# Minibinder design against a Helicobacter DUF177 protein

A lone tryptophan, the only one in the target, marked a binding site otherwise rich in acidic and hydrophobic side chains. The target was a DUF177 domain-containing protein from Helicobacter, and the binder was a helical protein of 88 residues. All structures and binding effects described here were predicted computationally, not measured at the bench.

Target sequence: MQFEMRKIAFNAPKAFSLEHEGVVLEGEVVRVGAKLFRLEACLKGELMLICDTSGKEFKKSLDESLVLHISDGLWDTQSQSLDFDNLDVIESFNGFIDLSEILRSEVESIKLDYHYAD

Starting binder: SIREEFREIFEEFMEEVKELIDERERRMLRILAEMFLMLAGSNSEEMRRILRQMRRMFFFYARRNGSEELLEEYEKLQERIKEVLISQ

Predicted complex (target, then binder):
Amino acid sequence: MQFEMRKIAFNAPKAFSLEHEGVVLEGEVVRVGAKLFRLEACLKGELMLICDTSGKEFKKSLDESLVLHISDGLWDTQSQSLDFDNLDVIESFNGFIDLSEILRSEVESIKLDYHYAD
Amino acid sequence: SIREEFREIFEEFMEEVKELIDERERRMLRILAEMFLMLAGSNSEEMRRILRQMRRMFFFYARRNGSEELLEEYEKLQERIKEVLISQ
């Protein structure tokens, strides 16, 4: 699932819902600048993880918020290095916001977190 | 201290990946690592969010540049951080 950046207008959020490995990403993308977009979403569902102390598989319930920015091309933050909100920007160079790739990346990042079963 | 253990881990990671990323990513990594170190020994939720932000930066950079090595090094970093957390 991808959104073409040119088709996302100011004050006209585009809604989405997609699933990967039992995790649902559901939310909206809106244009907030000429080259900048905001994604606001929830990550919900269940994911099979490995307990870091026992090595056993377990299911973990997820209910997390996700707020990201996506830039159309390079986003230079060097002059803005102390603004934490601007630090979390995904740069896209093909004119699309790839929601499937964002969800896959988040699921892989969750797998790398420290997990206790239960 | 746990903060000093994390600092050593991040300094070694930064040295391992310095040739794999551009100056901008090196600056961003330094900023995020310092933010993580300021939170060491406090709320692990915000530390987790910083690590995920690093992962996003490296994932999309690595995909754009075809660098599997960068992602492998990040996974090693995560395992080292876990080892410190387990040993408390």

Each candidate carried script-chosen changes to the binder and was compared with the baseline, the best design up to that point.

## The central helix and its flanks

Candidate 1 was p.Met28Glu + p.Phe59Met + p.Arg64Glu. In binder helix 2, Met28 had touched target Leu87. In the central helix 3, Phe59 had rested on target Glu101 and Ser105, and Arg64 had paired with target Glu91 while touching Phe93. Predicted affinity was far lower, and the binder could not be placed reliably. Adding carboxylates opposite an acidic surface probably caused repulsion.

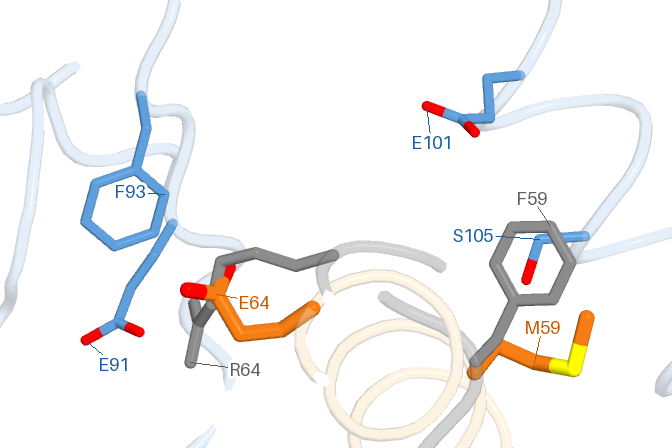
Changes p.Arg64Glu + p.Phe59Met overlaid on the earlier pose, with old side chains gray, new ones orange, and target Glu91, Phe93, Glu101 and Ser105 blue. Throughout, dashed lines are the polar contacts of just the one model drawn; only those that persist from model to model count as bonds in the text.

Candidate 2 combined p.Arg27Leu + p.Arg48Lys + p.Phe59Asn. Arg27 had touched target Gln78, Arg48 target Glu64 and Asp113, and Phe59 target Glu101 and Ser105. The set was predicted to be neutral and was not kept. Leu27 made no lasting contact, but Lys48 hydrogen-bonded to the target Tyr114 backbone, and Asn59 to target Glu101 and Ser105, perhaps offsetting the lost packing.

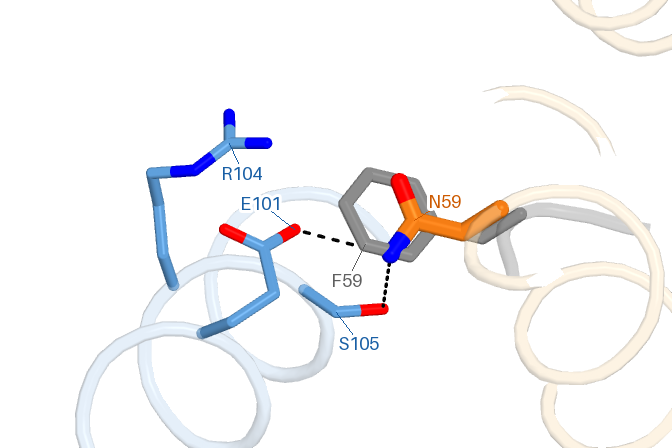
Change p.Phe59Asn beside target Glu101, Arg104 and Ser105.

Candidate 3 carried p.Arg27Ala + p.Leu32Ala + p.Arg55Tyr + p.Phe60Ile. Arg27 had met target Gln78, Leu32 had grazed target Leu87, Arg55 had touched target Ser109, and Phe60 had nestled against target Ile90, Glu101 and Ile102. It was a much poorer predicted binder. Tyr55 spread along the target helix from Ser105 to Leu112, but Ile60 reached only Ile90. The smaller side chain may have underfilled the ring's space.

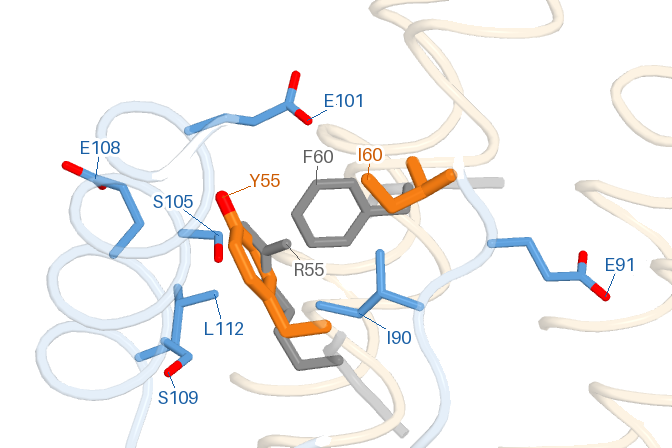
Changes p.Arg55Tyr + p.Phe60Ile with target Ile90, Glu101, Ser105, Glu108, Ser109 and Leu112.

Candidate 4, p.Leu32Met + p.Gln78Met + p.Ile86Phe, extended into helix 4. Leu32 had brushed target Leu87, binder Gln78 had hydrogen-bonded to the target Leu112 backbone, and Ile86 had touched target Tyr114. Predicted affinity was much lower, although Phe86 also reached target Asp52, Thr53 and Tyr116. Met78 retained packing but lost the hydrogen bond, one possible cause.

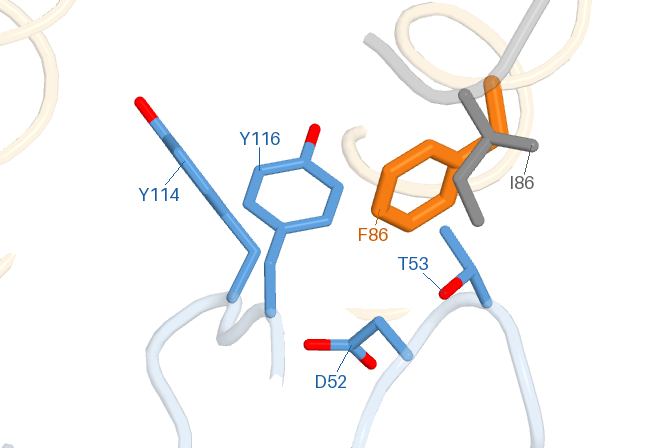
Change p.Ile86Phe among target Asp52, Thr53, Tyr114 and Tyr116.

Candidate 5 was p.Arg48Lys + p.Phe60Glu + p.Tyr74Trp. Arg48 had paired with target Glu64, Phe60 had covered target Ile90 and Ile102, and Tyr74 had leaned on target Leu112. This was predicted to be strongly deleterious. Glu60 touched only target Phe93, and Trp74 had no stable partner. Since Lys48 had been tolerated earlier, suspicion fell on the bulkier Trp74 and on placing a charge at a hydrophobic patch.

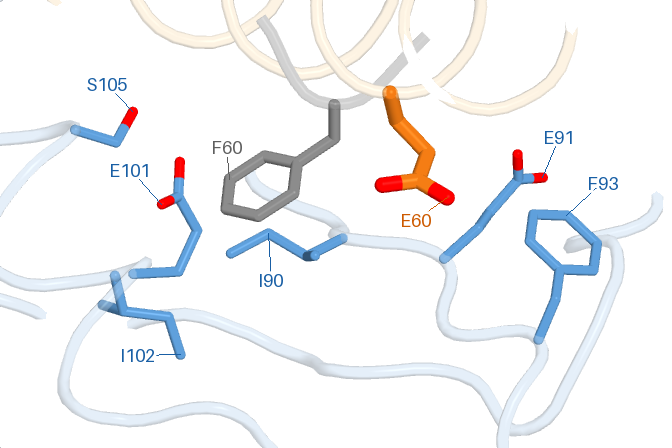
Change p.Phe60Glu with target Ile90, Phe93, Glu101 and Ile102.

Candidate 6 altered helix 2 through p.Arg27Ser + p.Met28Phe + p.Met35Tyr. The old residues had touched target Gln78, Leu87 and Phe84, respectively. A far poorer predicted binder resulted. Tyr35 lay against target Phe84 and Leu87, but Phe28 found no steady partner and binder Gln53 lost its hold on Leu87. Rigid rings may have fitted here less well than flexible methionines.

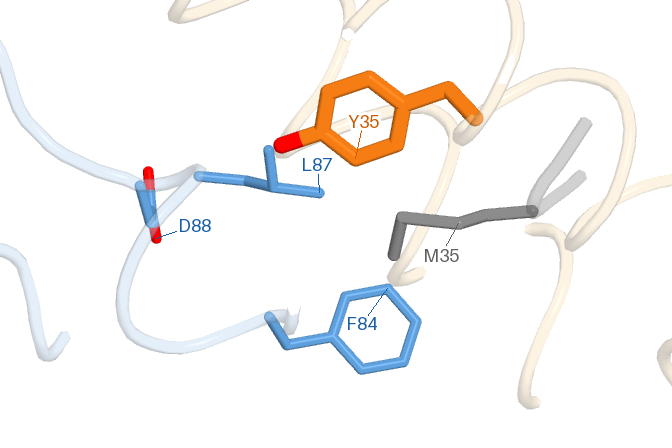
Change p.Met35Tyr near target Phe84, Leu87 and Asp88, with the old binder overlaid on the new pose.

## The target's long helix and tryptophan loop

Candidate 7 combined p.Arg55His + p.Arg63Leu + p.Ile86Met. Arg55 had touched target Ser109, Arg63 had formed a salt bridge with target Glu101, and Ile86 had met target Tyr114. Predicted affinity was higher, and this became the baseline. His55 lay against target Ser105, Glu108 and Ser109, while Leu63 and Met86 stayed against Glu101 and Tyr114. The compact ring may have suited the helix surface, though no change was tested alone.

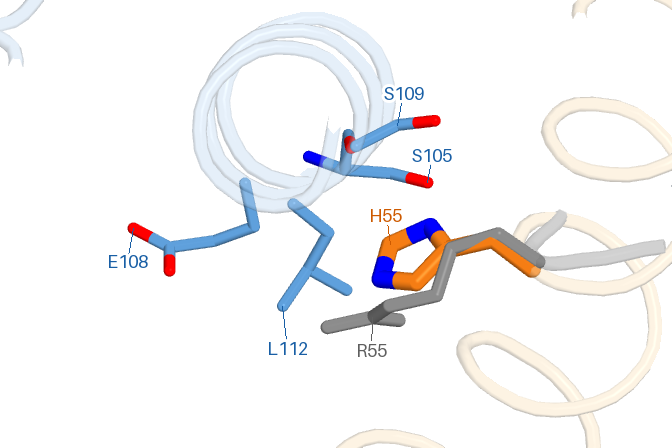
Change p.Arg55His beside target Ser105, Glu108, Ser109 and Leu112.

Candidate 8 carried p.Arg24His + p.Ile31Glu + p.His55Gln + p.Glu73Ile. Arg24 had bonded to target Glu91 and the Trp75 backbone, Ile31 had touched target Phe84, and His55 had lain along the target helix; Glu73 had no stable contact. The combination was predicted to be highly deleterious. His24 hydrogen-bonded to Glu91 but lost the salt bridge and the Trp75 bond, and Gln55 reached only target Ser109. Either loss could have mattered.

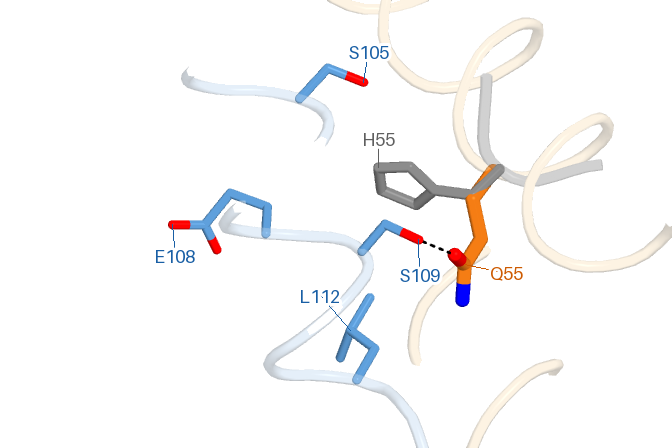
Change p.His55Gln beside target Ser105, Glu108, Ser109 and Leu112.

Candidate 9 was p.Met28Arg + p.Ser44Arg + p.Glu46Leu + p.Gln78Ser. In the baseline, Met28 had grazed target Leu87 and binder Gln78 had simply rested on target Leu112, while Ser44 and Glu46 lacked steady partners. It was a better predicted binder and became the baseline. Arg28 paired with target Glu91, Leu46 met target Phe84, and Ser78 hydrogen-bonded to the Leu112 backbone; Arg44 stayed free. Charge pairing, hydrophobic packing and the backbone bond may all have contributed.

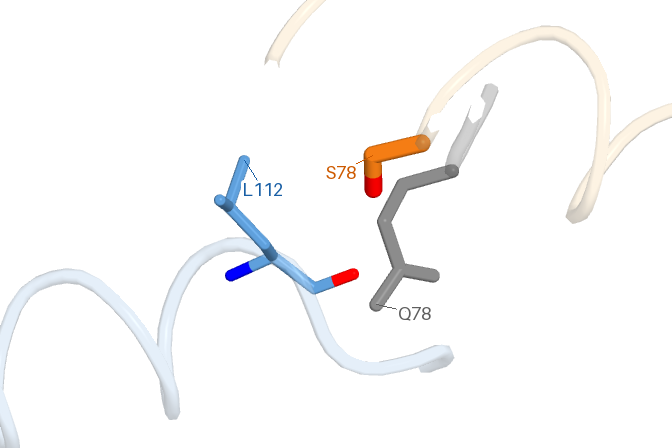
Change p.Gln78Ser next to target Leu112.

Candidate 10 brought together p.Arg48Ala + p.Gln53Ser + p.Tyr74Phe. Arg48 had touched target Asp113, Gln53 had bonded to the target backbone at Asp88 and Val89, and Tyr74 had met target Leu112. Predicted affinity was about the same, so the baseline stood. Ala48 lost contact, Ser53 hydrogen-bonded to Asp88, and Phe74 stayed on Leu112. Neither the arginine nor the tyrosine hydroxyl appeared essential.

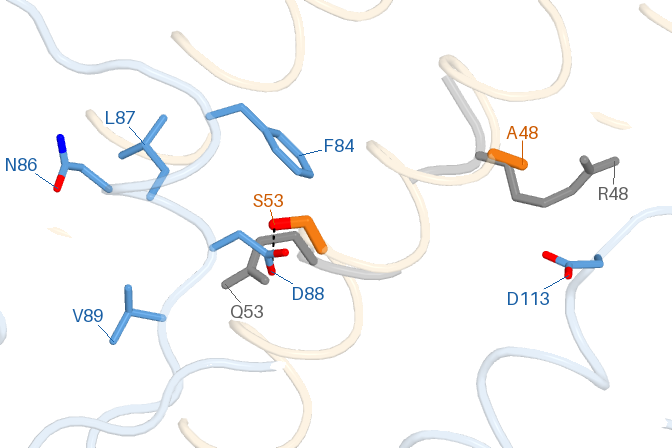
Changes p.Gln53Ser + p.Arg48Ala with target Phe84, Leu87, Asp88, Val89 and Asp113.

Candidate 11 was p.Leu46Met + p.Phe59Tyr + p.Ser67Ile + p.Met86Ile. Leu46 had touched target Phe84, Phe59 target Arg104 and Ser105, and Met86 target Tyr114; loop residue Ser67 had no lasting contact. The changes were predicted to be neutral and were dropped. Met46 left Phe84, whereas Tyr59 hydrogen-bonded to target Glu101 and Ile86 added target Asp52, so gains and losses plausibly cancelled.

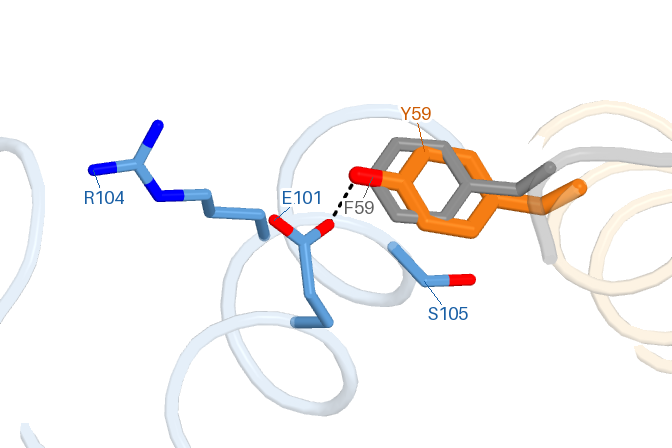
Change p.Phe59Tyr beside target Glu101, Arg104 and Ser105.

Candidate 12 combined p.Asp22Thr + p.Arg24His + p.Ile31Glu + p.His55Gln. Asp22 had lacked a steady partner, Arg24 had engaged target Leu74, Trp75 and Glu91, Ile31 had touched target Gln80, and His55 target Ser105, Glu108 and Ser109. Predicted affinity was far lower. Glu31 hydrogen-bonded to target Thr77, but His24 and Gln55 showed the same losses as in candidate 8, suggesting a shared cause.

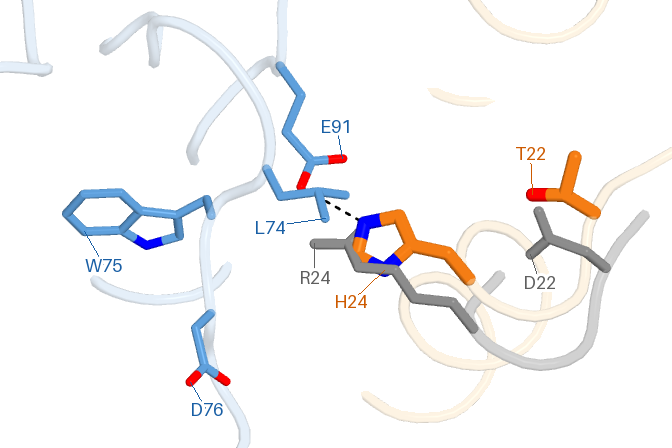
Changes p.Arg24His + p.Asp22Thr near target Leu74, Trp75, Asp76 and Glu91.

Candidate 13 carried p.Ile31Glu + p.Met54Leu + p.Tyr61Trp. Of the old residues, only Ile31 had made steady contact, with target Gln80. It was a comparable predicted binder and was not adopted. Glu31 just brushed target Leu82, and the other two remained unengaged. Tolerance of Glu31 pointed to His24, Gln55 or both as the likely problem in candidates 8 and 12.

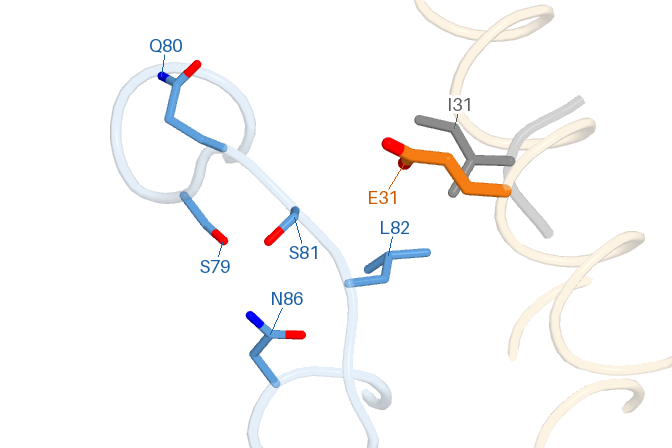
Change p.Ile31Glu near target Ser79, Gln80, Ser81 and Leu82.

## The acidic residues facing helix 3

Candidate 14 was p.Leu32Lys + p.Arg49Gln + p.Arg52Tyr. Leu32 had skimmed target Asn86 and Leu87, Arg49 had paired with target Asp88, and Arg52 with target Glu64 and Asp113. The set was predicted to be strongly deleterious. The binder shifted: Lys32 bonded to the target backbone at Asn86 and Val89, Gln49 disengaged, Tyr52 merely grazed target Gln78, and Arg24 lost its partners. The removed salt bridges had probably helped position the binder.

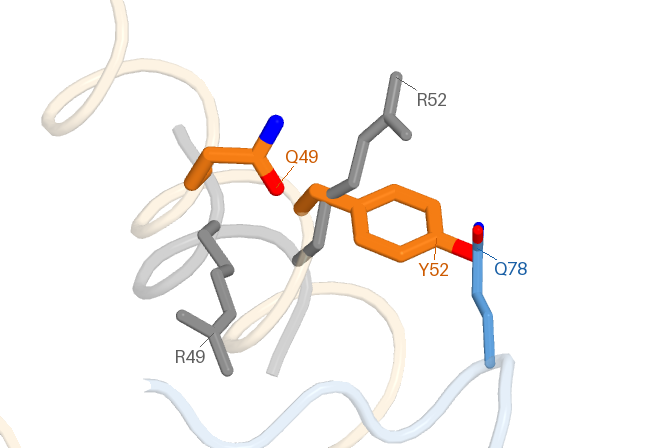
Changes p.Arg52Tyr + p.Arg49Gln with target Gln78, the old binder overlaid on the new pose.

Candidate 15 combined p.Arg52Glu + p.Gln53Glu + p.Phe59Val + p.Ser78Glu. Arg52 had bridged target Glu64 and Asp113, Gln53 and Ser78 had bonded to the target backbone, and Phe59 had covered target Arg104 and Ser105. It was a far poorer predicted binder. No reliable pose emerged, so contacts could not explain the result, but repulsion between the added glutamates and the acidic site was likely.

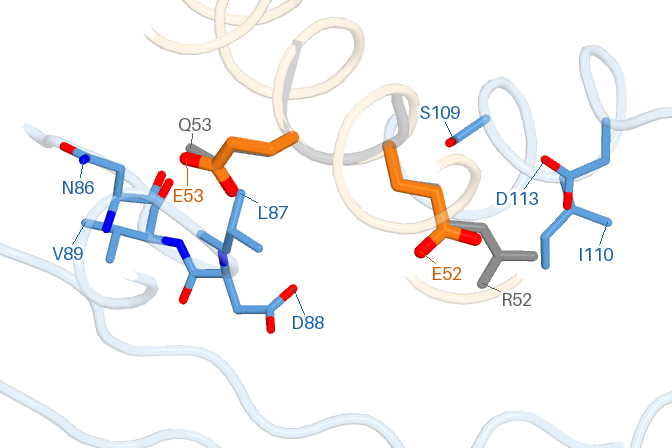
Changes p.Gln53Glu + p.Arg52Glu overlaid on the earlier pose, near target Leu87, Asp88, Val89 and Asp113.

Candidate 16 carried p.Arg49Gln + p.Ile50Leu + p.Arg56Asp. Arg49 had paired with target Asp88, Ile50 had touched target Leu87, and Arg56 had bridged target Asp88 and Glu106 while resting on Leu68. Predicted affinity was much lower. Gln49 lost contact and Leu50 moved to target Phe84. Asp56 hydrogen-bonded to target Ser105 but sat near Asp88 and Glu106, presumably turning attraction into repulsion.

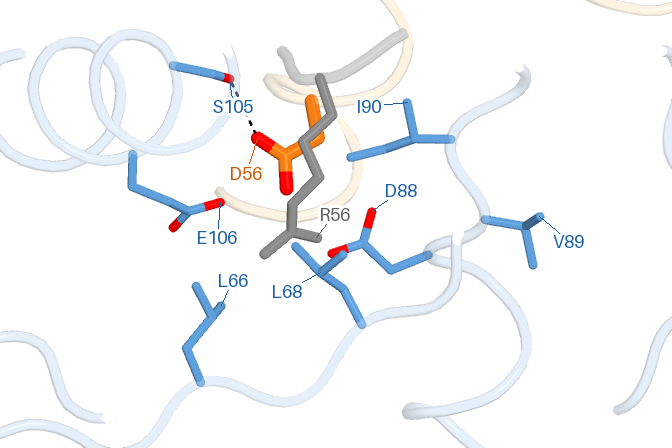
Change p.Arg56Asp among target Leu68, Asp88, Ser105 and Glu106.

## The whole interface

The best design was candidate 9, a better predicted binder than the start, with a confidently modelled interface. It retained p.Arg55His + p.Arg63Leu + p.Ile86Met and added p.Met28Arg + p.Ser44Arg + p.Glu46Leu + p.Gln78Ser.

Final binder: SIREEFREIFEEFMEEVKELIDERERRRLRILAEMFLMLAGSNRELMRRILRQMHRMFFFYALRNGSEELLEEYEKLSERIKEVLMSQ

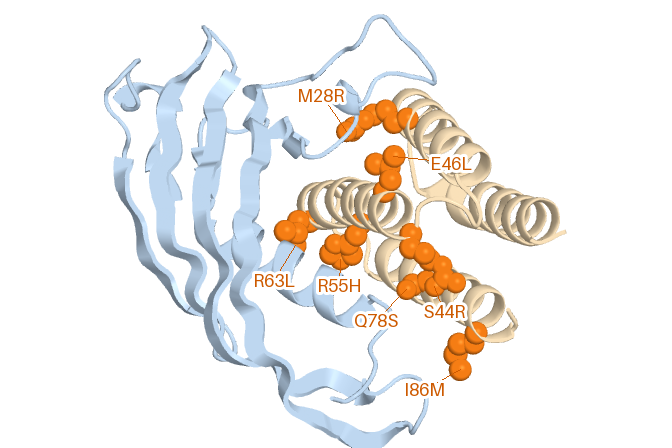
The final complex, with the target pale blue, the binder pale orange, and side chains that differ from the start as orange spheres.

Because changes always came in groups, preferences at single positions remained inferences. The predictions favored a positively charged binder face: Arg49 and Arg56 at target Asp88, with Arg56 also reaching Glu106, Arg52 at target Glu64 and Asp113, and Arg24 and Arg28 at target Glu91. Binder Lys82, never varied, paired with target Asp52.

Around those charges, the predictions favored an aromatic Phe60 on target Ile90 and Ile102, hydrophobic Met35 and Leu46 on target Phe84, a compact His55 against the target helix, and a small hydrogen-bond donor, Ser78, at the target Leu112 backbone. Binder positions 31, 48, 53, 59 and 74 accepted some substitutions. The predictions disfavored sets that put acids at binder positions 52, 56, 60 or 64, removed Arg24, shrank Phe60, or added bulky rings at 28, 35, 55 or 86, even where a larger side chain touched more of the target.